Biochemist: The target is a DUF4440 domain-containing protein from Chromobacterium: MEDTDRLYRHLIDKEAALLTKAIRRDVAMLDRMIADDFLEFGASGTAFGKREVLQQLPAAEDGPAIHAQDFQARRLGEDVVQITFKSVRAPASSAPRYTLRSSIWRRRDNAWQMVFHQGTVTEPFAVV

The starting binder is a nanobody: EVQLLESGGGLVQPGGSLRLSCAASGFTFSRYDMSWVRQAPGKGPEWVSGIQGYTGSAFYARSVKGRFTISRDNSKNTLYLQMNSLRAEDTAVYYCARERWDYYFIIVKDSFDYRGQGTLVTVSS

Backbone model:
């Protein structure tokens, strides 16, 4: 019980850290936090993996911040945790985009890494 | 090849109305969020309104909310902006713009990947 709650907090903190500019510019940290078989499904139906993230994200210019809220974690197996949350891209020059998000984290060799992410566009929700 | 062609601009008196259209081609229109962006002389681009492709939800800049209505007809690949109660400060070139898709790990600076040549709206006495 308490160990599970500590694990969930730990993984939610890792998920939130991945939204920060400091982590997104740190290739070594991204490499440690993202599984080699990582997969993200994009809204266009395209898919990409860890190679694309490591090549593009550290070199990316600053974009609109992603605000995240309503994190939930649930254990799907001994070494598998799903994190769900809501996000909104902060509007500056476009409509706000409201997204439901799911990440799958997997433990291997005593390390937790994100193995999957998908976002689904949704109706506006109250921002906290 | 993606093409966006705006029309419906013109000269109108304060308090008047105009309806802008944008004909889209070269992509699956219904899968993209679309926006109207305007640029007044000597100023940077200003986002006016957007509409989601998936949900049809409409969004407005505070300066136009209540006066402008964005809509789309996915069967005709056309985006619209109904502008009512026009003011002098609405004078600008209005652009139809296609929004980039949002990715978790790939964040791009420009929210739009294509826009048209624009249509001029002049609000003057």
């Amino acid at each position: 019980m308490e160990d599970t709650d500590r694990l969930y907090r730990h993984l939610i903190d890792k998920e939130a850290a991945l939204l920060t500019k400091a982590i997104r510019r740190d290739v070594a940290m991204l490499d440690r936090m993202i599984a080699d078989d990582f997969l993200e499904f994009g809204a266009s139906g395209t898919a990409f993996g860890k190679r694309e993230v490591l090549q593009q994200l550290p070199a990316a210019e600053d974009g609109p911040a992603i605000h995240a809220q309503d994190f939930q974690a649930r254990r799907l197996g001994e070494d598998v945790v799903q994190i769900t949350f809501k996000s909104v891209r902060a509007p500056a020059s476009s409509a706000p985009r409201y997204t439901l998000r799911s990440s799958i984290w997997r433990r291997r060799d005593n390390a937790w890494q994100m193995v999957f992410h998908q976002g689904t566009v949704t109706e506006p929700f109250a921002v906290v | 090849e993606v093409q966006l062609l705006e029309s419906g601009g013109g000269l109108v008196q304060p308090g008047g109305s105009l309806r802008l259209s944008c004909a889209a081609s070269g992509f699956t229109f219904s899968r993209y969020d679309m926006s109207w962006v305007r640029q007044a002389p000597g100023k940077g681009p200003e986002w006016v309104s957007g509409i989601q492709g998936y949900t049809g939800s409409a969004f407005y800049a505070r300066s136009v909310k209540g006066r402008f209505t964005i809509s789309r007809d996915n069967s005709k690949n056309t985006l619209y902006l109904q502008m009512n109660s026009l003011r002098a400060e609405d004078t600008a070139v209005y652009y139809c713009a296609r929004e980039r898709w949002d990715y978790y790990f790939i964040i791009v600076k420009d929210s739009f990947d294509y826009r048209g040549q624009g249509t001029l709206v002049t609000v003057s006495s």

Structural biologist: The structures and binding outcomes we discuss are computed predictions, not measurements.

Biochemist: Numbering sequentially along each chain, should I107G, in the binder's CDR3, go into affinity maturation?

Structural biologist: No; it is predicted to undermine binding. Ile107 rests against target Gly63, while the glycine variant has no reliable placement. Glycine may make the loop too flexible.

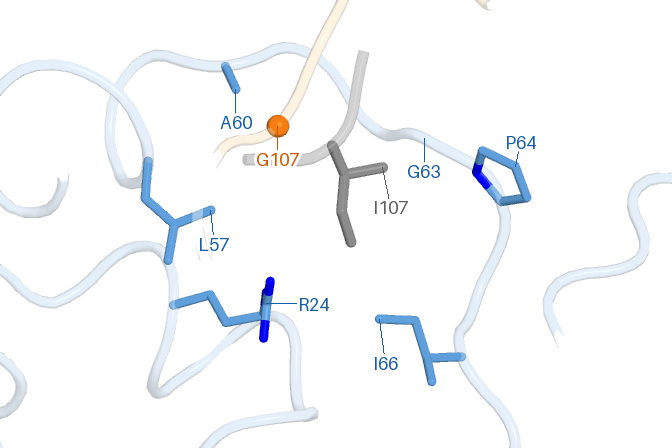
I107G near target Leu57, Gly63 and Pro64, with the old side chain gray, the new orange and target residues blue. Dashes in these pictures mark polar contacts in a single prediction; the discussion ignores those that don't recur across predictions.

Biochemist: Does Y103D, also in CDR3, make the association less stable?

Structural biologist: No, the modelled association becomes far more stable, and this variant replaces the start as our reference. Like tyrosine, aspartate contacts target Gly42 and Phe48, but it adds hydrogen bonds to the backbone of Ala43 and Ser44 and the side chains of Ser44 and Thr46. These probably outweigh repulsion from nearby target Glu40.

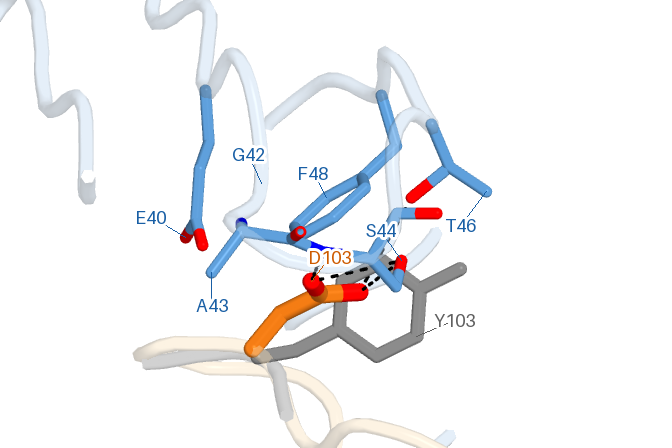
Y103D with target Glu40, Gly42, Ala43, Ser44, Thr46 and Phe48.

Biochemist: Is F112M, late in CDR3, neutral for binding?

Structural biologist: No, it's predicted to be detrimental. Both side chains lie against target Ser94, so the contacts don't explain the loss.

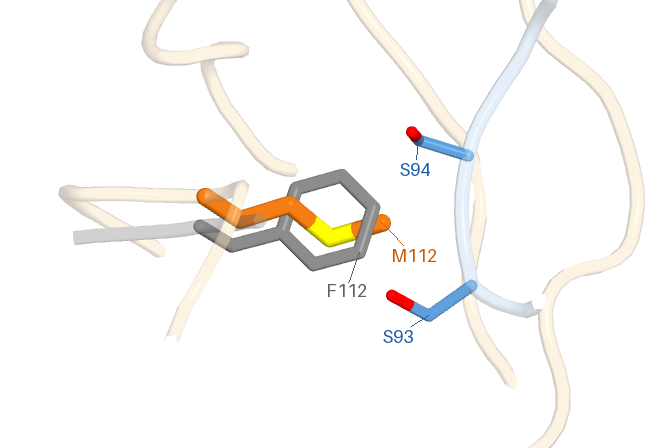
F112M beside target Ser93 and Ser94.

Biochemist: Suppose I introduce R100E in CDR3. What happens to binding?

Structural biologist: Predicted binding decreases. Either residue hydrogen-bonds to target Arg97 through its backbone. Elsewhere, the framework gains contacts with target Ala92 and Ser93, while binder Ser57, Phe59 and Ile106 lose theirs with target Pro124, Tyr98 and Glu52, respectively. The charge reversal may shift how the nanobody sits.

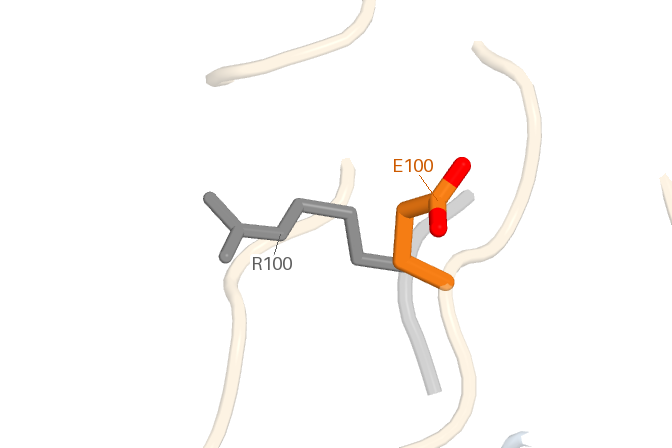
R100E, with no target residue close enough to draw.

Biochemist: Can you tell me whether Q52N, in CDR2, improves or worsens binding?

Structural biologist: It worsens it in the model. Gln52 hydrogen-bonds to the backbone of target Thr122, whereas asparagine makes no lasting contact. One methylene shorter, it probably cannot reach.

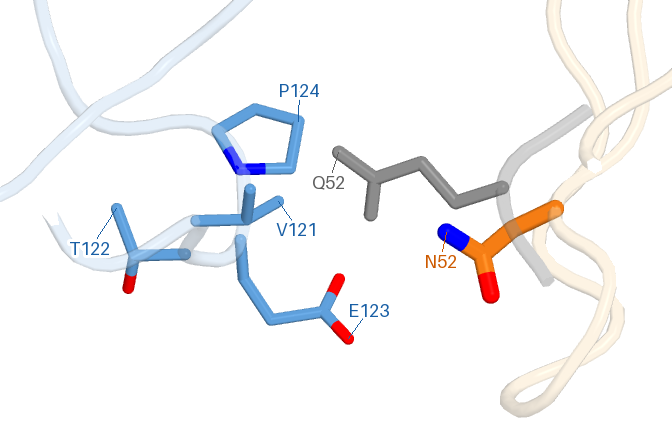
Q52N near target Val121, Thr122, Glu123 and Pro124.

Biochemist: Back in CDR3, does D102S improve binding?

Structural biologist: Yes, predicted binding improves, and this becomes the reference. Asp102 forms a salt bridge with target Arg89, while serine only grazes Arg89 and Arg97. However, binder Phe105 gains contact with target Arg24. A small, uncharged residue may let the loop settle better.

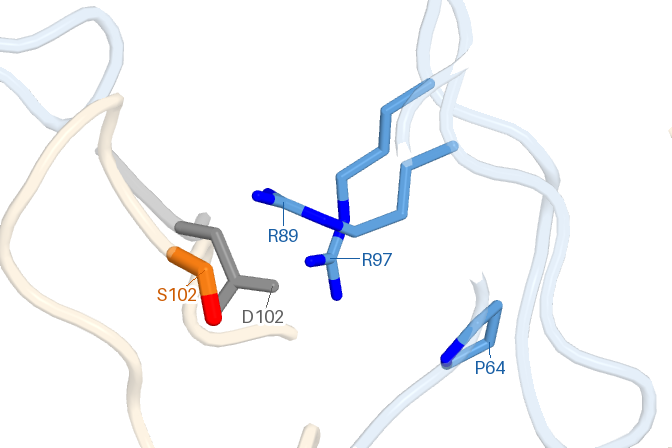
D102S with target Pro64, Arg89 and Arg97.

Biochemist: Should S102W go into affinity maturation?

Structural biologist: No; it is expected to undermine binding severely. Tryptophan replaces serine's light touch with packing against target Gly63, Pro64 and Arg89. Added contact needn't help: the bulk may disturb the loop's fit.

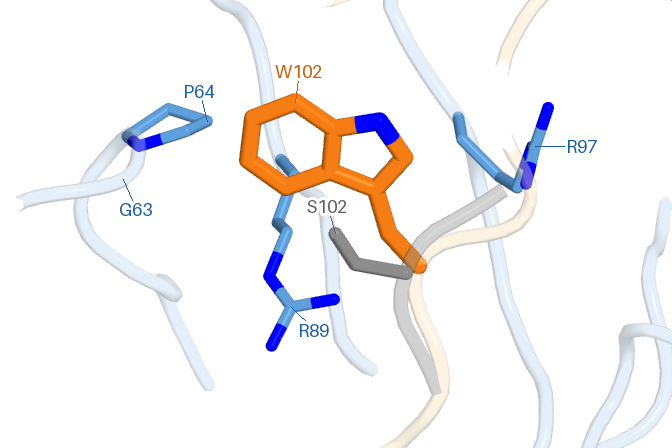
S102W with target Gly63, Pro64, Arg89 and Arg97.

Biochemist: Does S102Y make the association less stable?

Structural biologist: Yes, far less stable in the prediction. Unlike serine, tyrosine presses against target Pro64 and Arg89. Binder Asp33 gains a salt bridge to target Arg97, and binder Glu99 a hydrogen bond to the backbone of target Ala95, but binder Ser111 loses its bond to target Ser94. Again, a large ring seems to rearrange the interface.

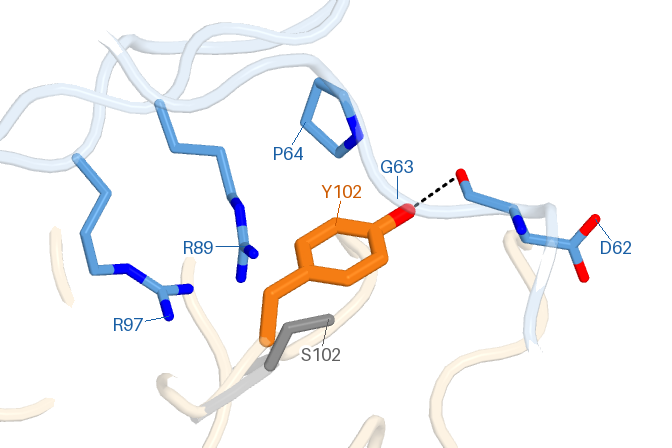
S102Y near target Pro64, Arg89 and Arg97.

Biochemist: Is F105L, in CDR3, a neutral edit?

Structural biologist: No, it's computed to be detrimental. Phe105 nestles among target Leu18, Arg24, Ile34, Phe38, Val53, Leu57 and Met114. Leucine keeps the backbone hydrogen bond to target Glu40 but packs only against Phe38, Val53 and Leu57. Although binder Ile106 picks up target Val53, this largely hydrophobic pocket is probably underfilled.

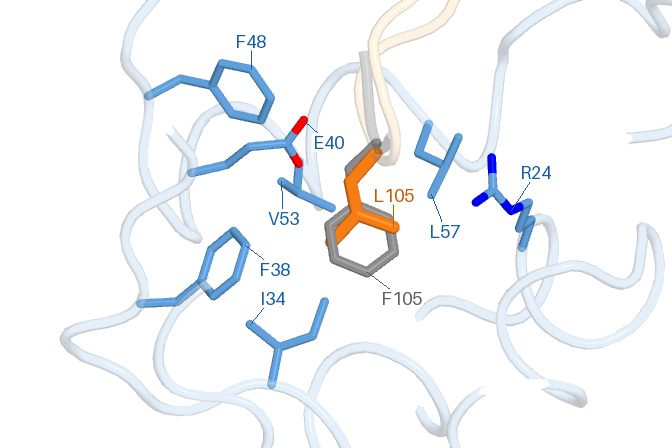
F105L among target Arg24, Ile34, Phe38, Val53 and Leu57.

Biochemist: What happens if I introduce Y104E next door?

Structural biologist: Predicted binding decreases sharply. Tyr104 hydrogen-bonds to target Glu15 and lies against Leu19, Phe85, Arg101, Met114 and His117, while its backbone bonds to target Arg24 and Glu40. With glutamate, the binder cannot be placed with confidence. Losing the ring and bringing negative charge toward Glu15 may both hurt.

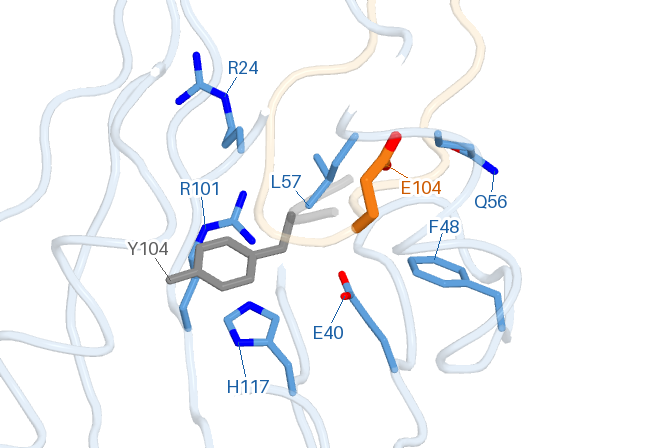
Y104E near target Arg24, Glu40, Arg101 and His117.

Biochemist: Does Y104R improve or worsen binding?

Structural biologist: It greatly worsens modelled binding. Arginine forms a salt bridge with target Glu15, bonds to its backbone and still meets Leu19, Glu40 and His117. But tyrosine's contacts with target Arg24, Phe85, Arg101 and Met114 vanish, and binder Phe105 and Ser111 lose target Arg24 and Ser94, respectively. Charge pairing apparently cannot replace the ring's fit.

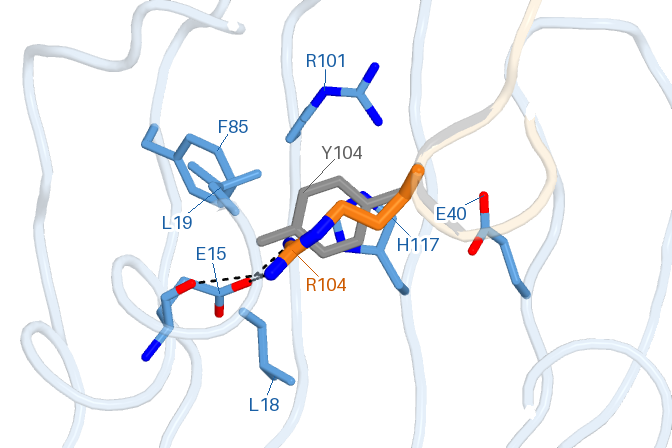
Y104R among target Glu15, Leu19, Phe85, Arg101 and His117.

Biochemist: Does S102A improve binding?

Structural biologist: No, it makes predicted binding worse. Alanine brushes target Arg89 but no longer Arg97, and binder Phe105 and Phe112 lose contact with target Arg24 and Ser94, respectively. Smallness alone seems insufficient; serine's hydroxyl may help shape the loop.

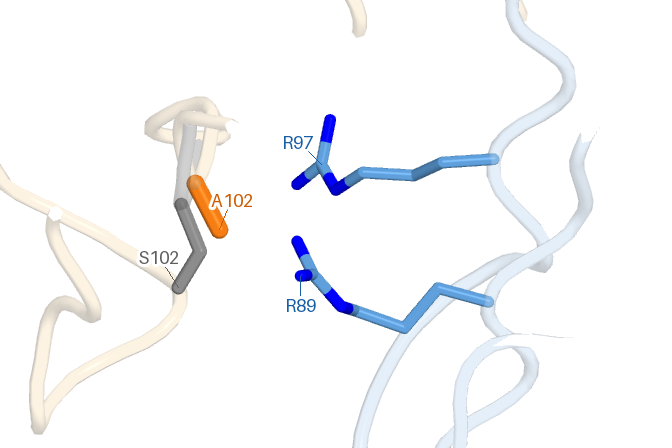
S102A beside target Arg89 and Arg97.

Biochemist: Should F105K go into affinity maturation?

Structural biologist: No; it is predicted to undermine binding badly. Phenylalanine fills the pocket around target Phe38 and Met114, whereas the lysine variant has no dependable bound arrangement. Burying a charge in such greasy surroundings is probably costly.

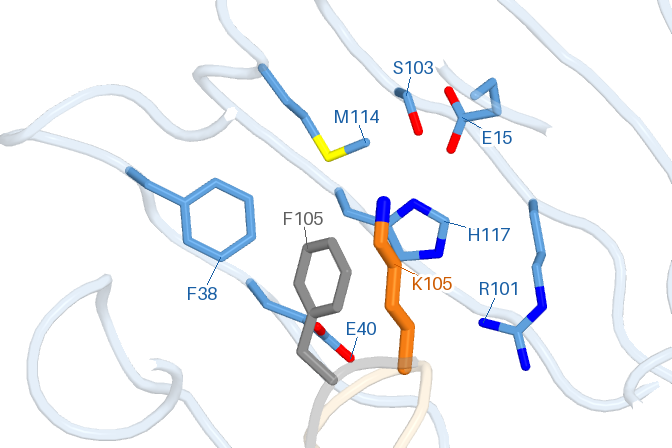
F105K laid onto the reference's pose, near target Glu15, Phe38, Glu40 and Met114.

Biochemist: Does S111P, in CDR3, make the association less stable?

Structural biologist: No, the computed association becomes more stable, making this the reference. Serine's hydrogen bond to target Ser94 gives way to proline packing against the same residue. Proline restricts the backbone, which may hold the loop in its bound shape.

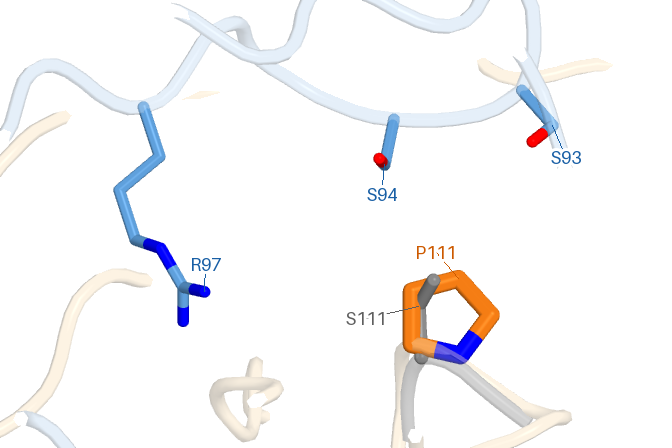
S111P with target Ser93, Ser94 and Arg97.

Biochemist: Is I107P neutral as far as binding goes?

Structural biologist: Yes, about neutral in the prediction, so the reference keeps isoleucine. Ile107 now only skims target Arg24, Leu57, Ala60, Glu61 and Arg89. Proline sits against Leu57 and Ala60, but binder Phe105 loses target Arg24, perhaps cancelling the gain.

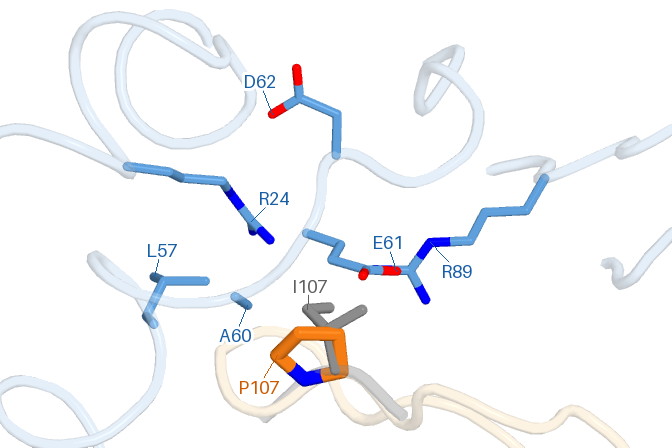
I107P near target Arg24, Leu57, Ala60 and Glu61.

Biochemist: Suppose I introduce K109S in CDR3. What happens?

Structural biologist: Predicted binding stays about the same, and the reference stands. Lys109 lies against target Glu61 and forms a salt bridge with it, while serine scarcely reaches it. That bridge seems to add little, possibly because water competes for both charges.

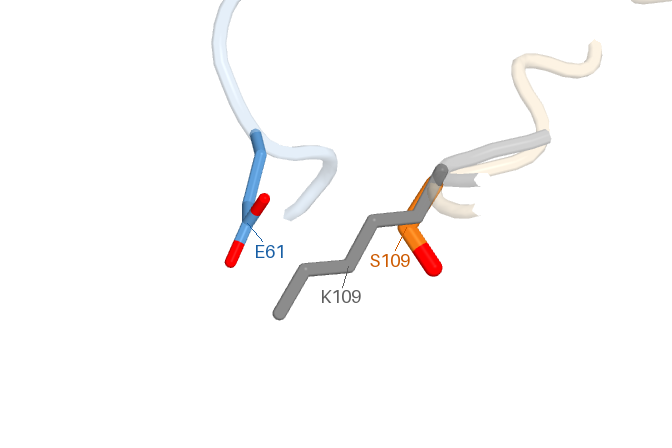
K109S beside target Glu61.

Biochemist: Can you tell me whether E99L, early in CDR3, improves or worsens binding?

Structural biologist: It worsens predicted binding greatly. Glutamate only brushes target Ala95, and leucine only Ser94. Binder Phe112 gains target Ser93, while binder Trp101 loses target Ala43. These small shifts don't explain so large a loss; Glu99 may support the loop's own structure.

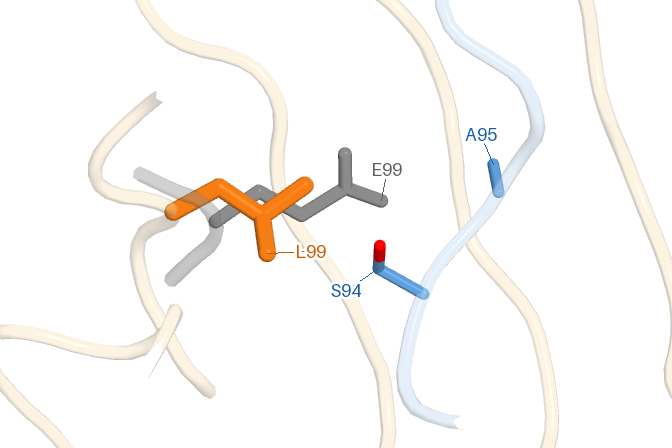
E99L near target Ser94 and Ala95.

Biochemist: Which variant is best overall?

Structural biologist: The one carrying Y103D, D102S and S111P, with a confidently modelled interface and far better predicted binding than the start: EVQLLESGGGLVQPGGSLRLSCAASGFTFSRYDMSWVRQAPGKGPEWVSGIQGYTGSAFYARSVKGRFTISRDNSKNTLYLQMNSLRAEDTAVYYCARERWSDYFIIVKDPFDYRGQGTLVTVSS

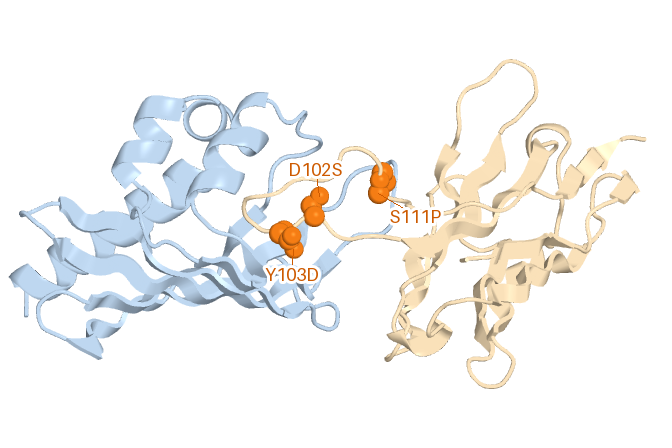
The final complex, with the target pale blue, the binder pale orange and the side chains from Y103D, D102S and S111P as orange spheres.

Biochemist: What does this target want from a binder?

Structural biologist: The predictions favor an interface centred on CDR3. Binder Asp103 supplies hydrogen-bond acceptors to target Ala43, Ser44 and Thr46. Binder Tyr104 combines aromatic packing with a hydrogen bond to target Glu15, and Phe105 fills a hydrophobic pocket. Around them, the models prefer small, polar serine at 102, proline at 111 and a glutamine at 52 long enough to reach target Thr122. They also favor keeping binder Glu99, Arg100 and Phe112, for less obvious reasons.

Binder position 109 tolerates serine, and 107 tolerates proline. The predictions argue against bulky rings at 102, charged replacements at 104 or 105, a smaller hydrophobic residue at 105 and glycine at 107.